# Mutating a minibinder against a DUF695 protein

The target was a DUF695 domain-containing protein from Gammaproteobacteria: MLRVILFTGILLITASTHAEKRMEVLRDIINSDQWAVAEGTHNDLPLMIRFRNKLSKDSSISNHPQLIRIYWDYSPHESGMPSTDDSQSMEVFENRLVDALETDLSGVLAAAITTNGYREWVWYCVSTEVFAESLHNMPQETEPYPIEIEAESDPEWDYFFSQVRPE

The starting design was a 75-residue minibinder: MRENYDFFLVIVIREPLKLEKVLDIIAKAAKREGYSKEEIKEILEKVREEIESGLLSPIDALEIILAYLRKRKRK

Predicted structure:
Amino acid sequence: MLRVILFTGILLITASTHAEKRMEVLRDIINSDQWAVAEGTHNDLPLMIRFRNKLSKDSSISNHPQLIRIYWDYSPHESGMPSTDDSQSMEVFENRLVDALETDLSGVLAAAITTNGYREWVWYCVSTEVFAESLHNMPQETEPYPIEIEAESDPEWDYFFSQVRPE
Amino acid sequence: MRENYDFFLVIVIREPLKLEKVLDIIAKAAKREGYSKEEIKEILEKVREEIESGLLSPIDALEIILAYLRKRKRK
Repeated sequence: MLRVILFTGILLITASTHAEKRMEVLRDIINSDQWAVAEGTHNDLPLMIRFRNKLSKDSSISNHPQLIRIYWDYSPHESGMPSTDDSQSMEVFENRLVDALETDLSGVLAAAITTNGYREWVWYCVSTEVFAESLHNMPQETEPYPIEIEAESDPEWDYFFSQVRPE
Repeated sequence: MRENYDFFLVIVIREPLKLEKVLDIIAKAAKREGYSKEEIKEILEKVREEIESGLLSPIDALEIILAYLRKRKRK
């Protein structure tokens, strides 16, 4: 009995130390606030992606296995990008969600993709339940945010590293 | 299954974007696209106004203007 408790305590301390190290690395990356902007095309339409340049599979992936993709439709300007008014509305939404999720590392904003009359935010969260609670509790507008949300498990962040990030 | 993204420019932003950094990036991009000194000055003045008024964040202004510069010069 006493030996089992000691081994369980040692294992929990070791697991907590590894989790703390991964969270420390992720917080450092978020605090560095280093982004990149990629310009290109998607289906022959203008494409802009901004993404956190410091994220890597080796040291940055933490206990954030839930991929949350959030879509906001806009009427594109002649350049294919949102109007100033639409950009402002999307920025307010993004900033509120960043405050709700990144402050305690419940989620990480990995990228924002703007093309073809929509913006997609690429989030990795600890759980869909935590994401939904955070979205519900953050500041709201008179009207609901015009978003659609897809959630799926992606513990290796394959979507971000294989589909979104430039090579 | 991959998204069909074709990239032709990547800009790494190593520090928080400030107004003067955004203007520098835009000026260089406009020069590469063949804009005249007079055209570049006019573009930078408009960008400065939009950022200083708080209408756009520096990153959103950068994205919008880079797309604008490329479309305007296509023939």

The binder's first strand paired with a target strand running from W35 to T41, laying binder Y5 and F7 against target L47 and I49. The binder's third helix supplied D60 and E63 to a charged patch around target R50 and R119.

Each trial mutated the best design so far, the incumbent. All structures and changes in binding were computed, and none was checked by experiment.

Trial 1. Y5H scored below the starting design. The binder's tyrosine had nestled against target H42, L47, I49 and Q163, and with histidine no reliable binding pose emerged. A smaller, more polar ring probably covered this largely nonpolar patch less well.

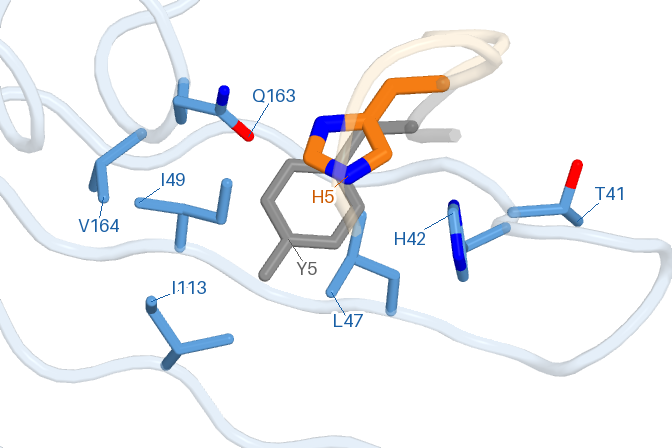
Y5H, with the old side chain gray, the new one orange, and target residues including H42, L47, I49 and Q163 blue. These views use one predicted model apiece and draw its polar contacts as dashes; the discussion ignores those that don't recur across predictions.

Trial 2. M1P left predicted binding about the same and was not kept. Either residue at the binder's N-terminus only grazed target Q163, so little seemed to rest on this side chain. A hydrogen bond from the binder's G54 backbone to target Q88 disappeared without evident cost.

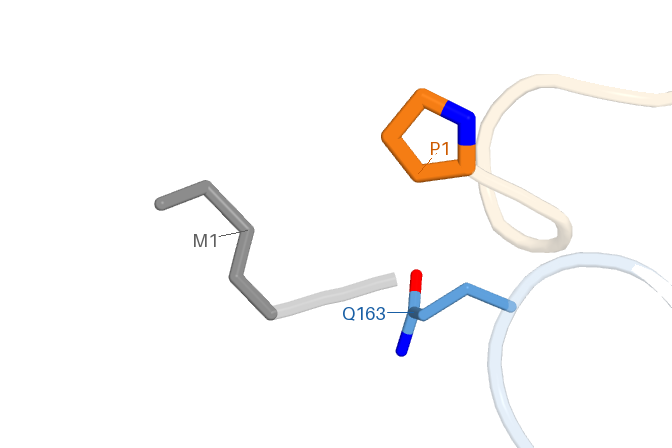
M1P near target Q163, with the old binder laid onto the new pose.

Trial 3. L56I+I59L reduced predicted binding. Binder L56, in a loop, had rested on target T84, and I59, in the third helix, on target R50. The variant could not be placed with confidence. Both swaps preserved size and hydrophobicity, suggesting that branching mattered at one or both sites.

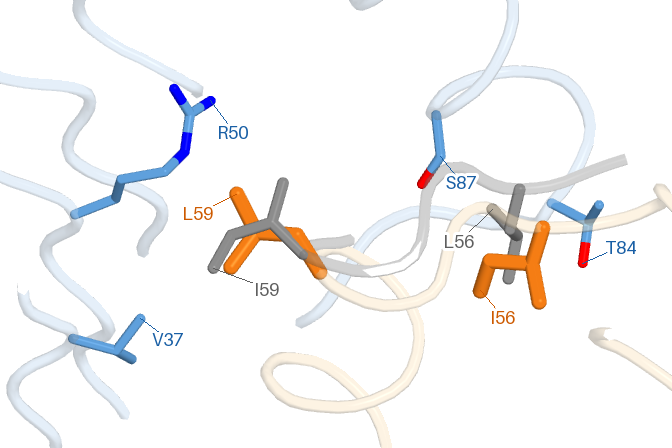
L56I+I59L with target V37, R50, T84 and S87.

Trial 4. E3H+F7Y was expected to hurt. Binder E3 had bonded to target Q163 through its loop backbone, while F7 lay among target A38, L47, I49 and P166. The new pose was uncertain. Burying a hydroxyl in that nonpolar pocket could be costly, but neither mutation was tested alone.

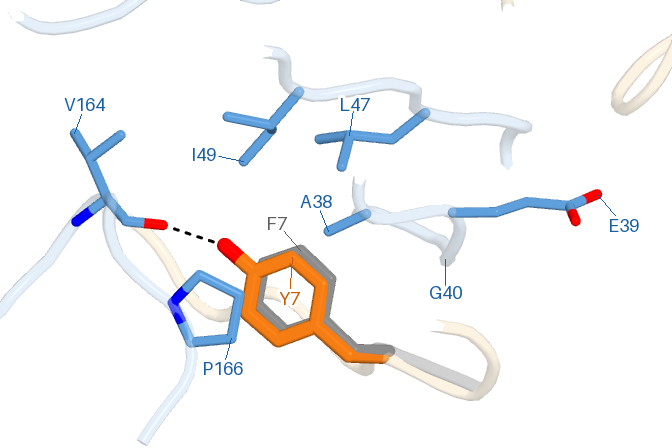
F7Y with target residues including A38, L47, I49 and P166.

Trial 5. F8Q scored below the incumbent. In the binder's strand, F8 had paired its backbone with target E39 and lain over E39 and G40. Glutamine gave no dependable pose, perhaps because a flat ring covers the exposed backbone at a glycine better than a flexible polar chain does.

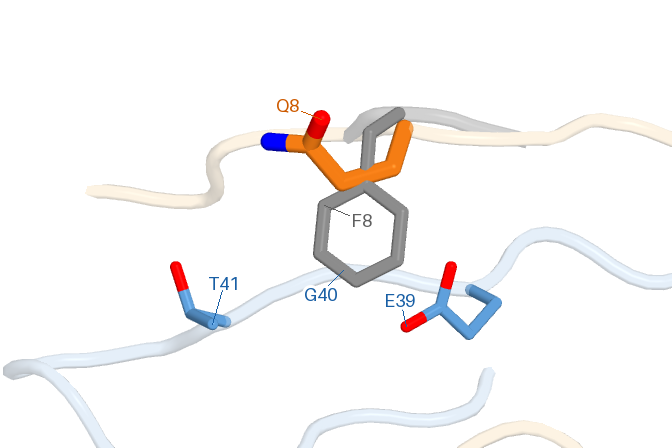
F8Q with target E39, G40 and T41.

Trial 6. With V10D+R14L, predicted binding fell. Binder V10, in the strand, had touched target A38 and P166, and R14, in the following loop, target Q34. No convincing complex was modelled. A charge against alanine and proline was a plausible cause, although R14L may have contributed.

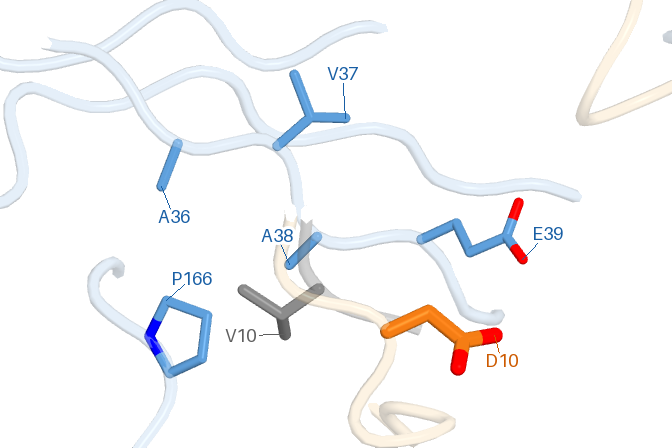
V10D with target A36 through E39 and P166.

Trial 7. I13Q scored far below the incumbent. Binder I13 had made a backbone hydrogen bond with target W35, and the variant had no trustworthy pose. That contact did not explain the loss, since glutamine has the same backbone. Isoleucine may have helped hold the strand's end in shape.

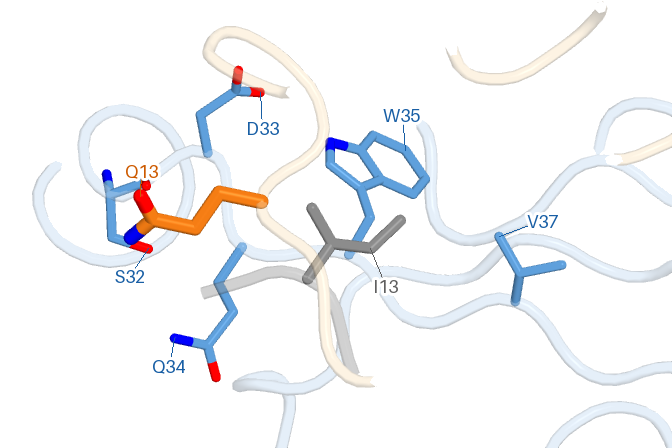
I13Q laid onto the earlier design's pose, with target S32 through W35 and V37.

Trial 8. L9A+I64N greatly improved predicted binding and became the incumbent. Binder A9 kept the strand's backbone bond to target E39 and now also fitted against it. In the third helix, position 64 exchanged packing on target M81 for a hydrogen bond to target S87. Binder S57 gained a hydrogen bond to target E91, and target R50 gained a salt bridge from binder D60 and packing from E63. Binder G54 lost its bond to target Q88, and binder R70 its packing on target E39. The helix may have settled more snugly onto the polar patch, but the credit could not be divided between the mutations.

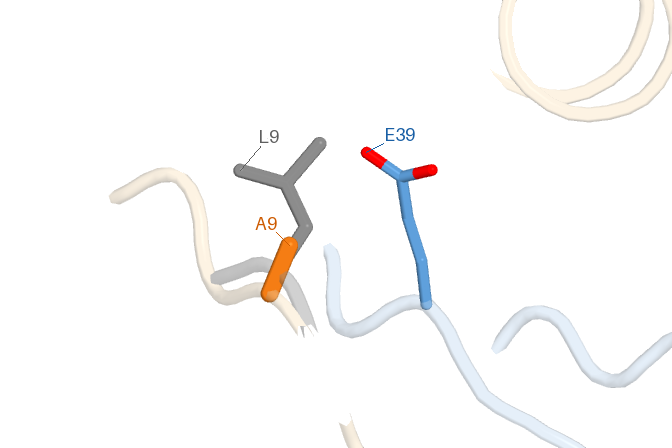
L9A beside target E39.

Trial 9. R74S scored level with the incumbent and was set aside. Neither side chain, near the end of the binder's third helix, made lasting contact with the target, which probably explained the tolerance. Binder A67 lost a contact with target M48.

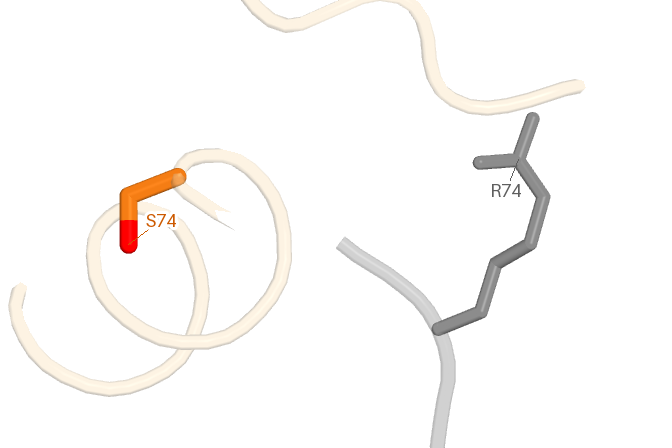
R74S, with the old binder laid onto the new pose and no target residue close enough to draw.

Trial 10. I11V was expected to hurt. The binder strand kept its backbone bond to target V37. Binder A67 lost contact with target M48, but that had been harmless in the previous trial, so the contacts left the cost of removing one methyl group unexplained.

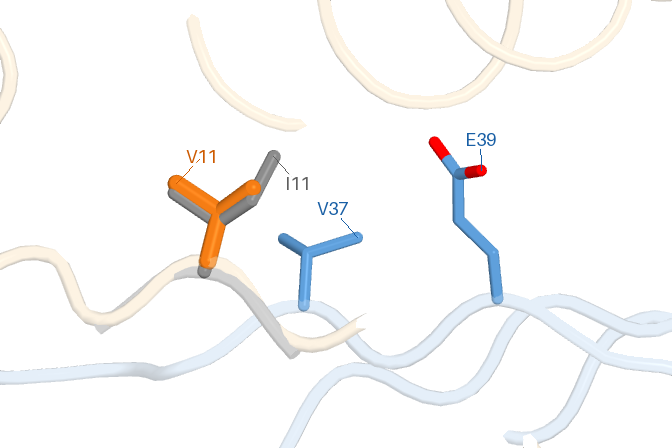
I11V with target V37 and E39.

Trial 11. Y5Q+D60N reduced predicted binding. Binder Q5 still reached target H42 and L47 but not I49. Binder N60 replaced a like-charge encounter with target E91 by a hydrogen bond, but gave up salt bridges to target R50 and R119. Either loss could have mattered. Elsewhere, binder M1 gained contacts with target S162 and P166, binder V10 left P166, and binder R2 approached the similarly charged target R69.

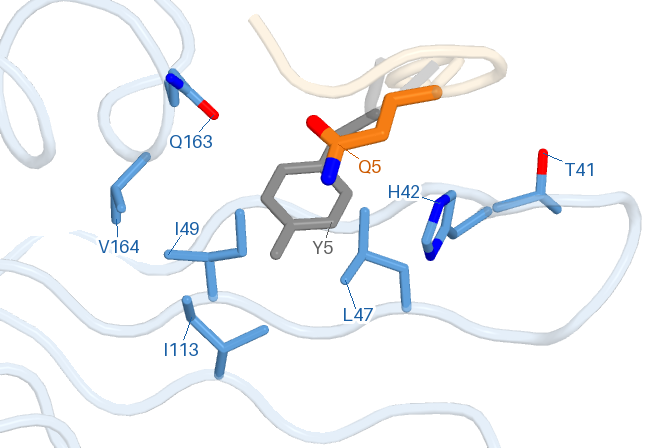
Y5Q with target residues including H42, L47, I49 and Q163.

Trial 12. A29R scored above the incumbent and was carried forward. Alanine, in the binder's first helix, had made no steady target contact, whereas arginine formed a salt bridge with target E39. Its length and positive charge apparently let this helix join the interface. Binder N4 also gained a backbone hydrogen bond to target H42.

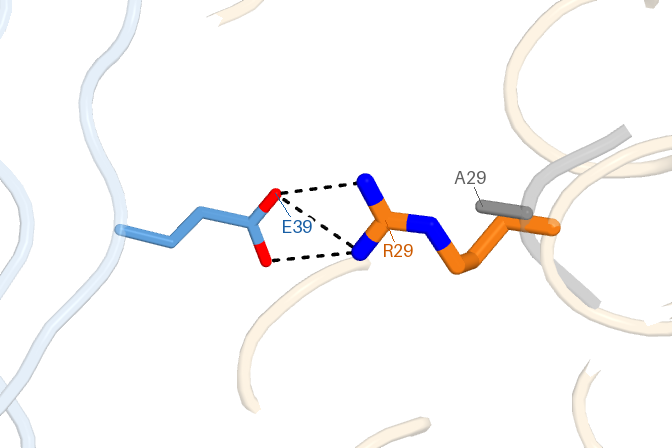
A29R beside target E39.

Trial 13. K71Y was expected to help and gave the next incumbent. In the binder's third helix, lysine had leaned on target E78. Tyrosine spread across target H77, E78 and S79 and hydrogen-bonded to E78. A broad ring with a polar tip seemed to suit this loop better than a flexible positive chain.

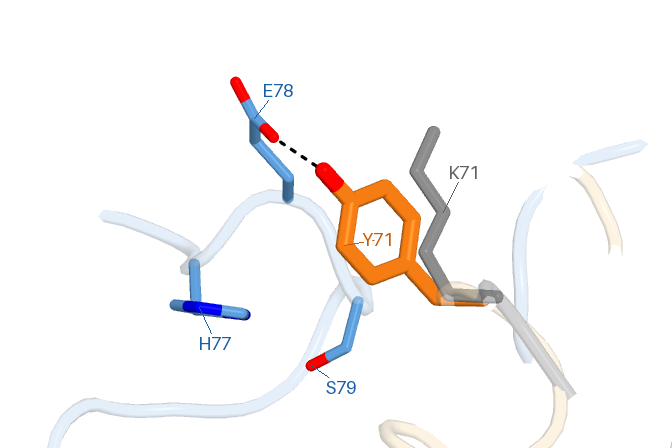
K71Y with target H77, E78 and S79.

Trial 14. F8E+R14Q sharply reduced predicted binding. Both binder positions kept their backbone bonds, to target E39 and Q34 respectively, but position 8 stopped covering target E39 and G40. Binder Y5, F7 and Y71 lost target Q163, L47 and H77 respectively, and new contacts elsewhere did not compensate. Replacing a ring with an acid beside an acidic target residue was the likelier problem, though this pair could not establish it.

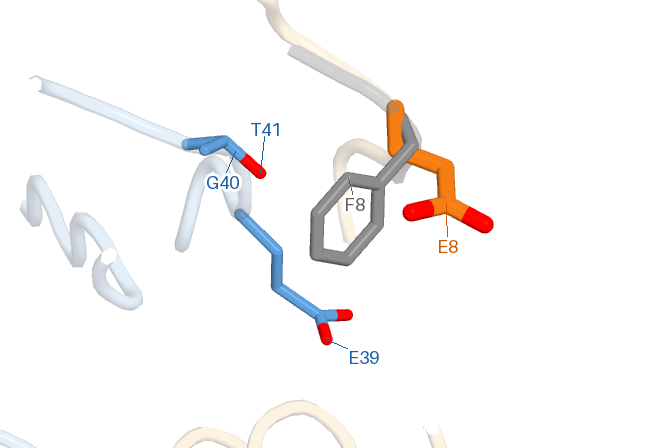
F8E with target E39, G40 and T41.

Trial 15. R2P+F8E scored below the incumbent. Binder loop position 2 only brushed the target before and after. Position 8 again lost its packing, binder Y5 and F7 shed the same contacts, and binder E63 lost its salt bridge to target R119. The repetition suggested that F8 helped seat its neighbours.

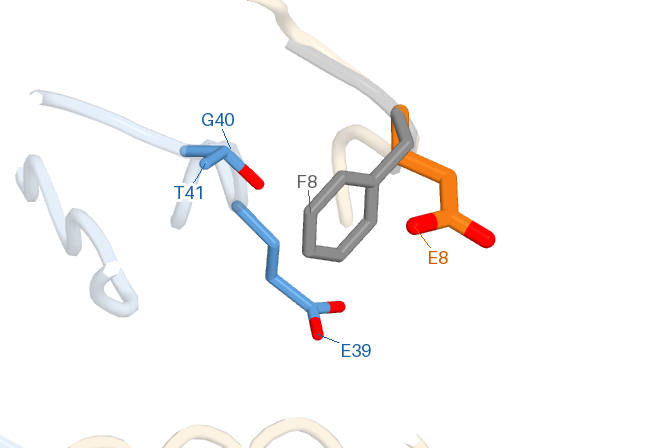
F8E beside target E39, G40 and T41.

Trial 16. R14Q alone left predicted binding essentially unchanged and was not adopted. The binder's backbone bond to target Q34 survived, as one would expect of a main-chain contact, though binder Y71 slipped off target H77. This pointed to F8E as the main liability in trial 14.

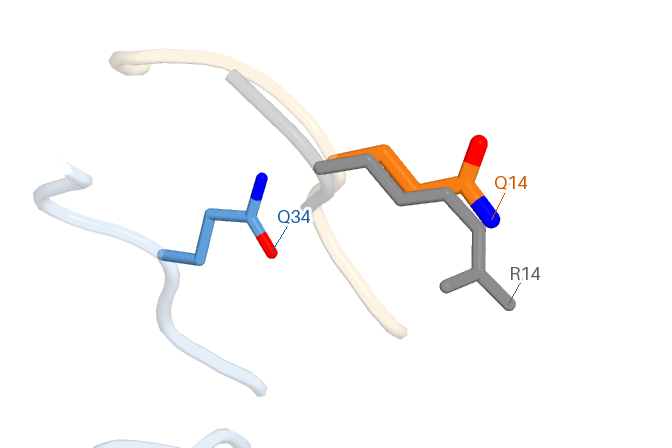
R14Q beside target Q34.

Trial 17. L56V scored on a par with the incumbent, which stayed. In the binder's loop, leucine had rested on target T84 and S87, while the shorter valine only skimmed them and E91. Binder E63 gained packing on target V37 and lost its bridge to target R119, changes that may have offset each other.

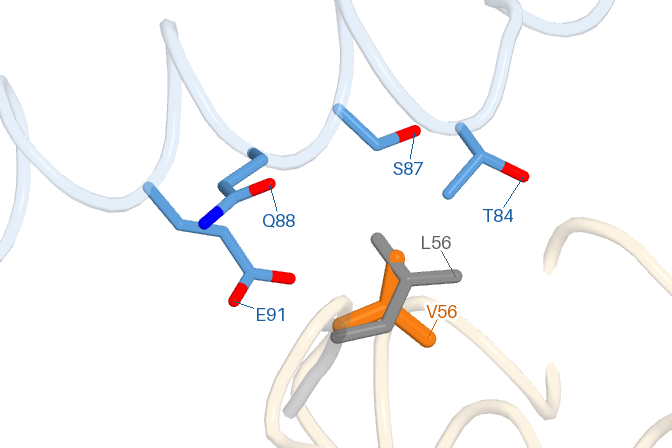
L56V with target T84, S87, Q88 and E91.

The best design carried L9A+A29R+I64N+K71Y and scored far above the start, with a confidently modelled interface: MRENYDFFAVIVIREPLKLEKVLDIIAKRAKREGYSKEEIKEILEKVREEIESGLLSPIDALENILAYLRYRKRK

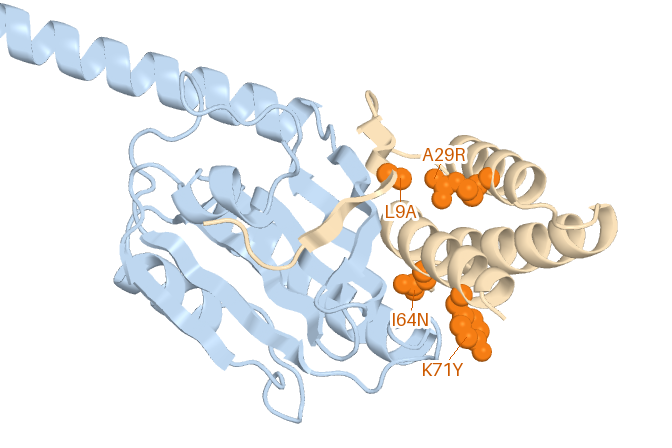
The final complex, with the target pale blue, the binder pale orange and the side chains of L9A+A29R+I64N+K71Y as orange spheres.

Against this target, the predictions favored a binder strand paired along target W35 to T41, with aromatic residues at binder positions 5, 7 and 8, valine at 10 and isoleucine at 11 and 13. In the binder's third helix, they favored acidic D60 and E63 facing target R50 and R119, although neither was mutated alone, and tyrosine at 71 against the target's H77 to S79 loop. A small residue at binder position 9 and a polar one at 64 were favored as a pair, and arginine at 29 supplied a partner for target E39.

Binder positions 1, 14 and 74 tolerated the single changes tried, and 56 accepted valine. The predictions argued mainly against replacing the strand's aromatic or branched side chains with polar or charged ones, or shortening I11, even where the only evident contact ran through the backbone.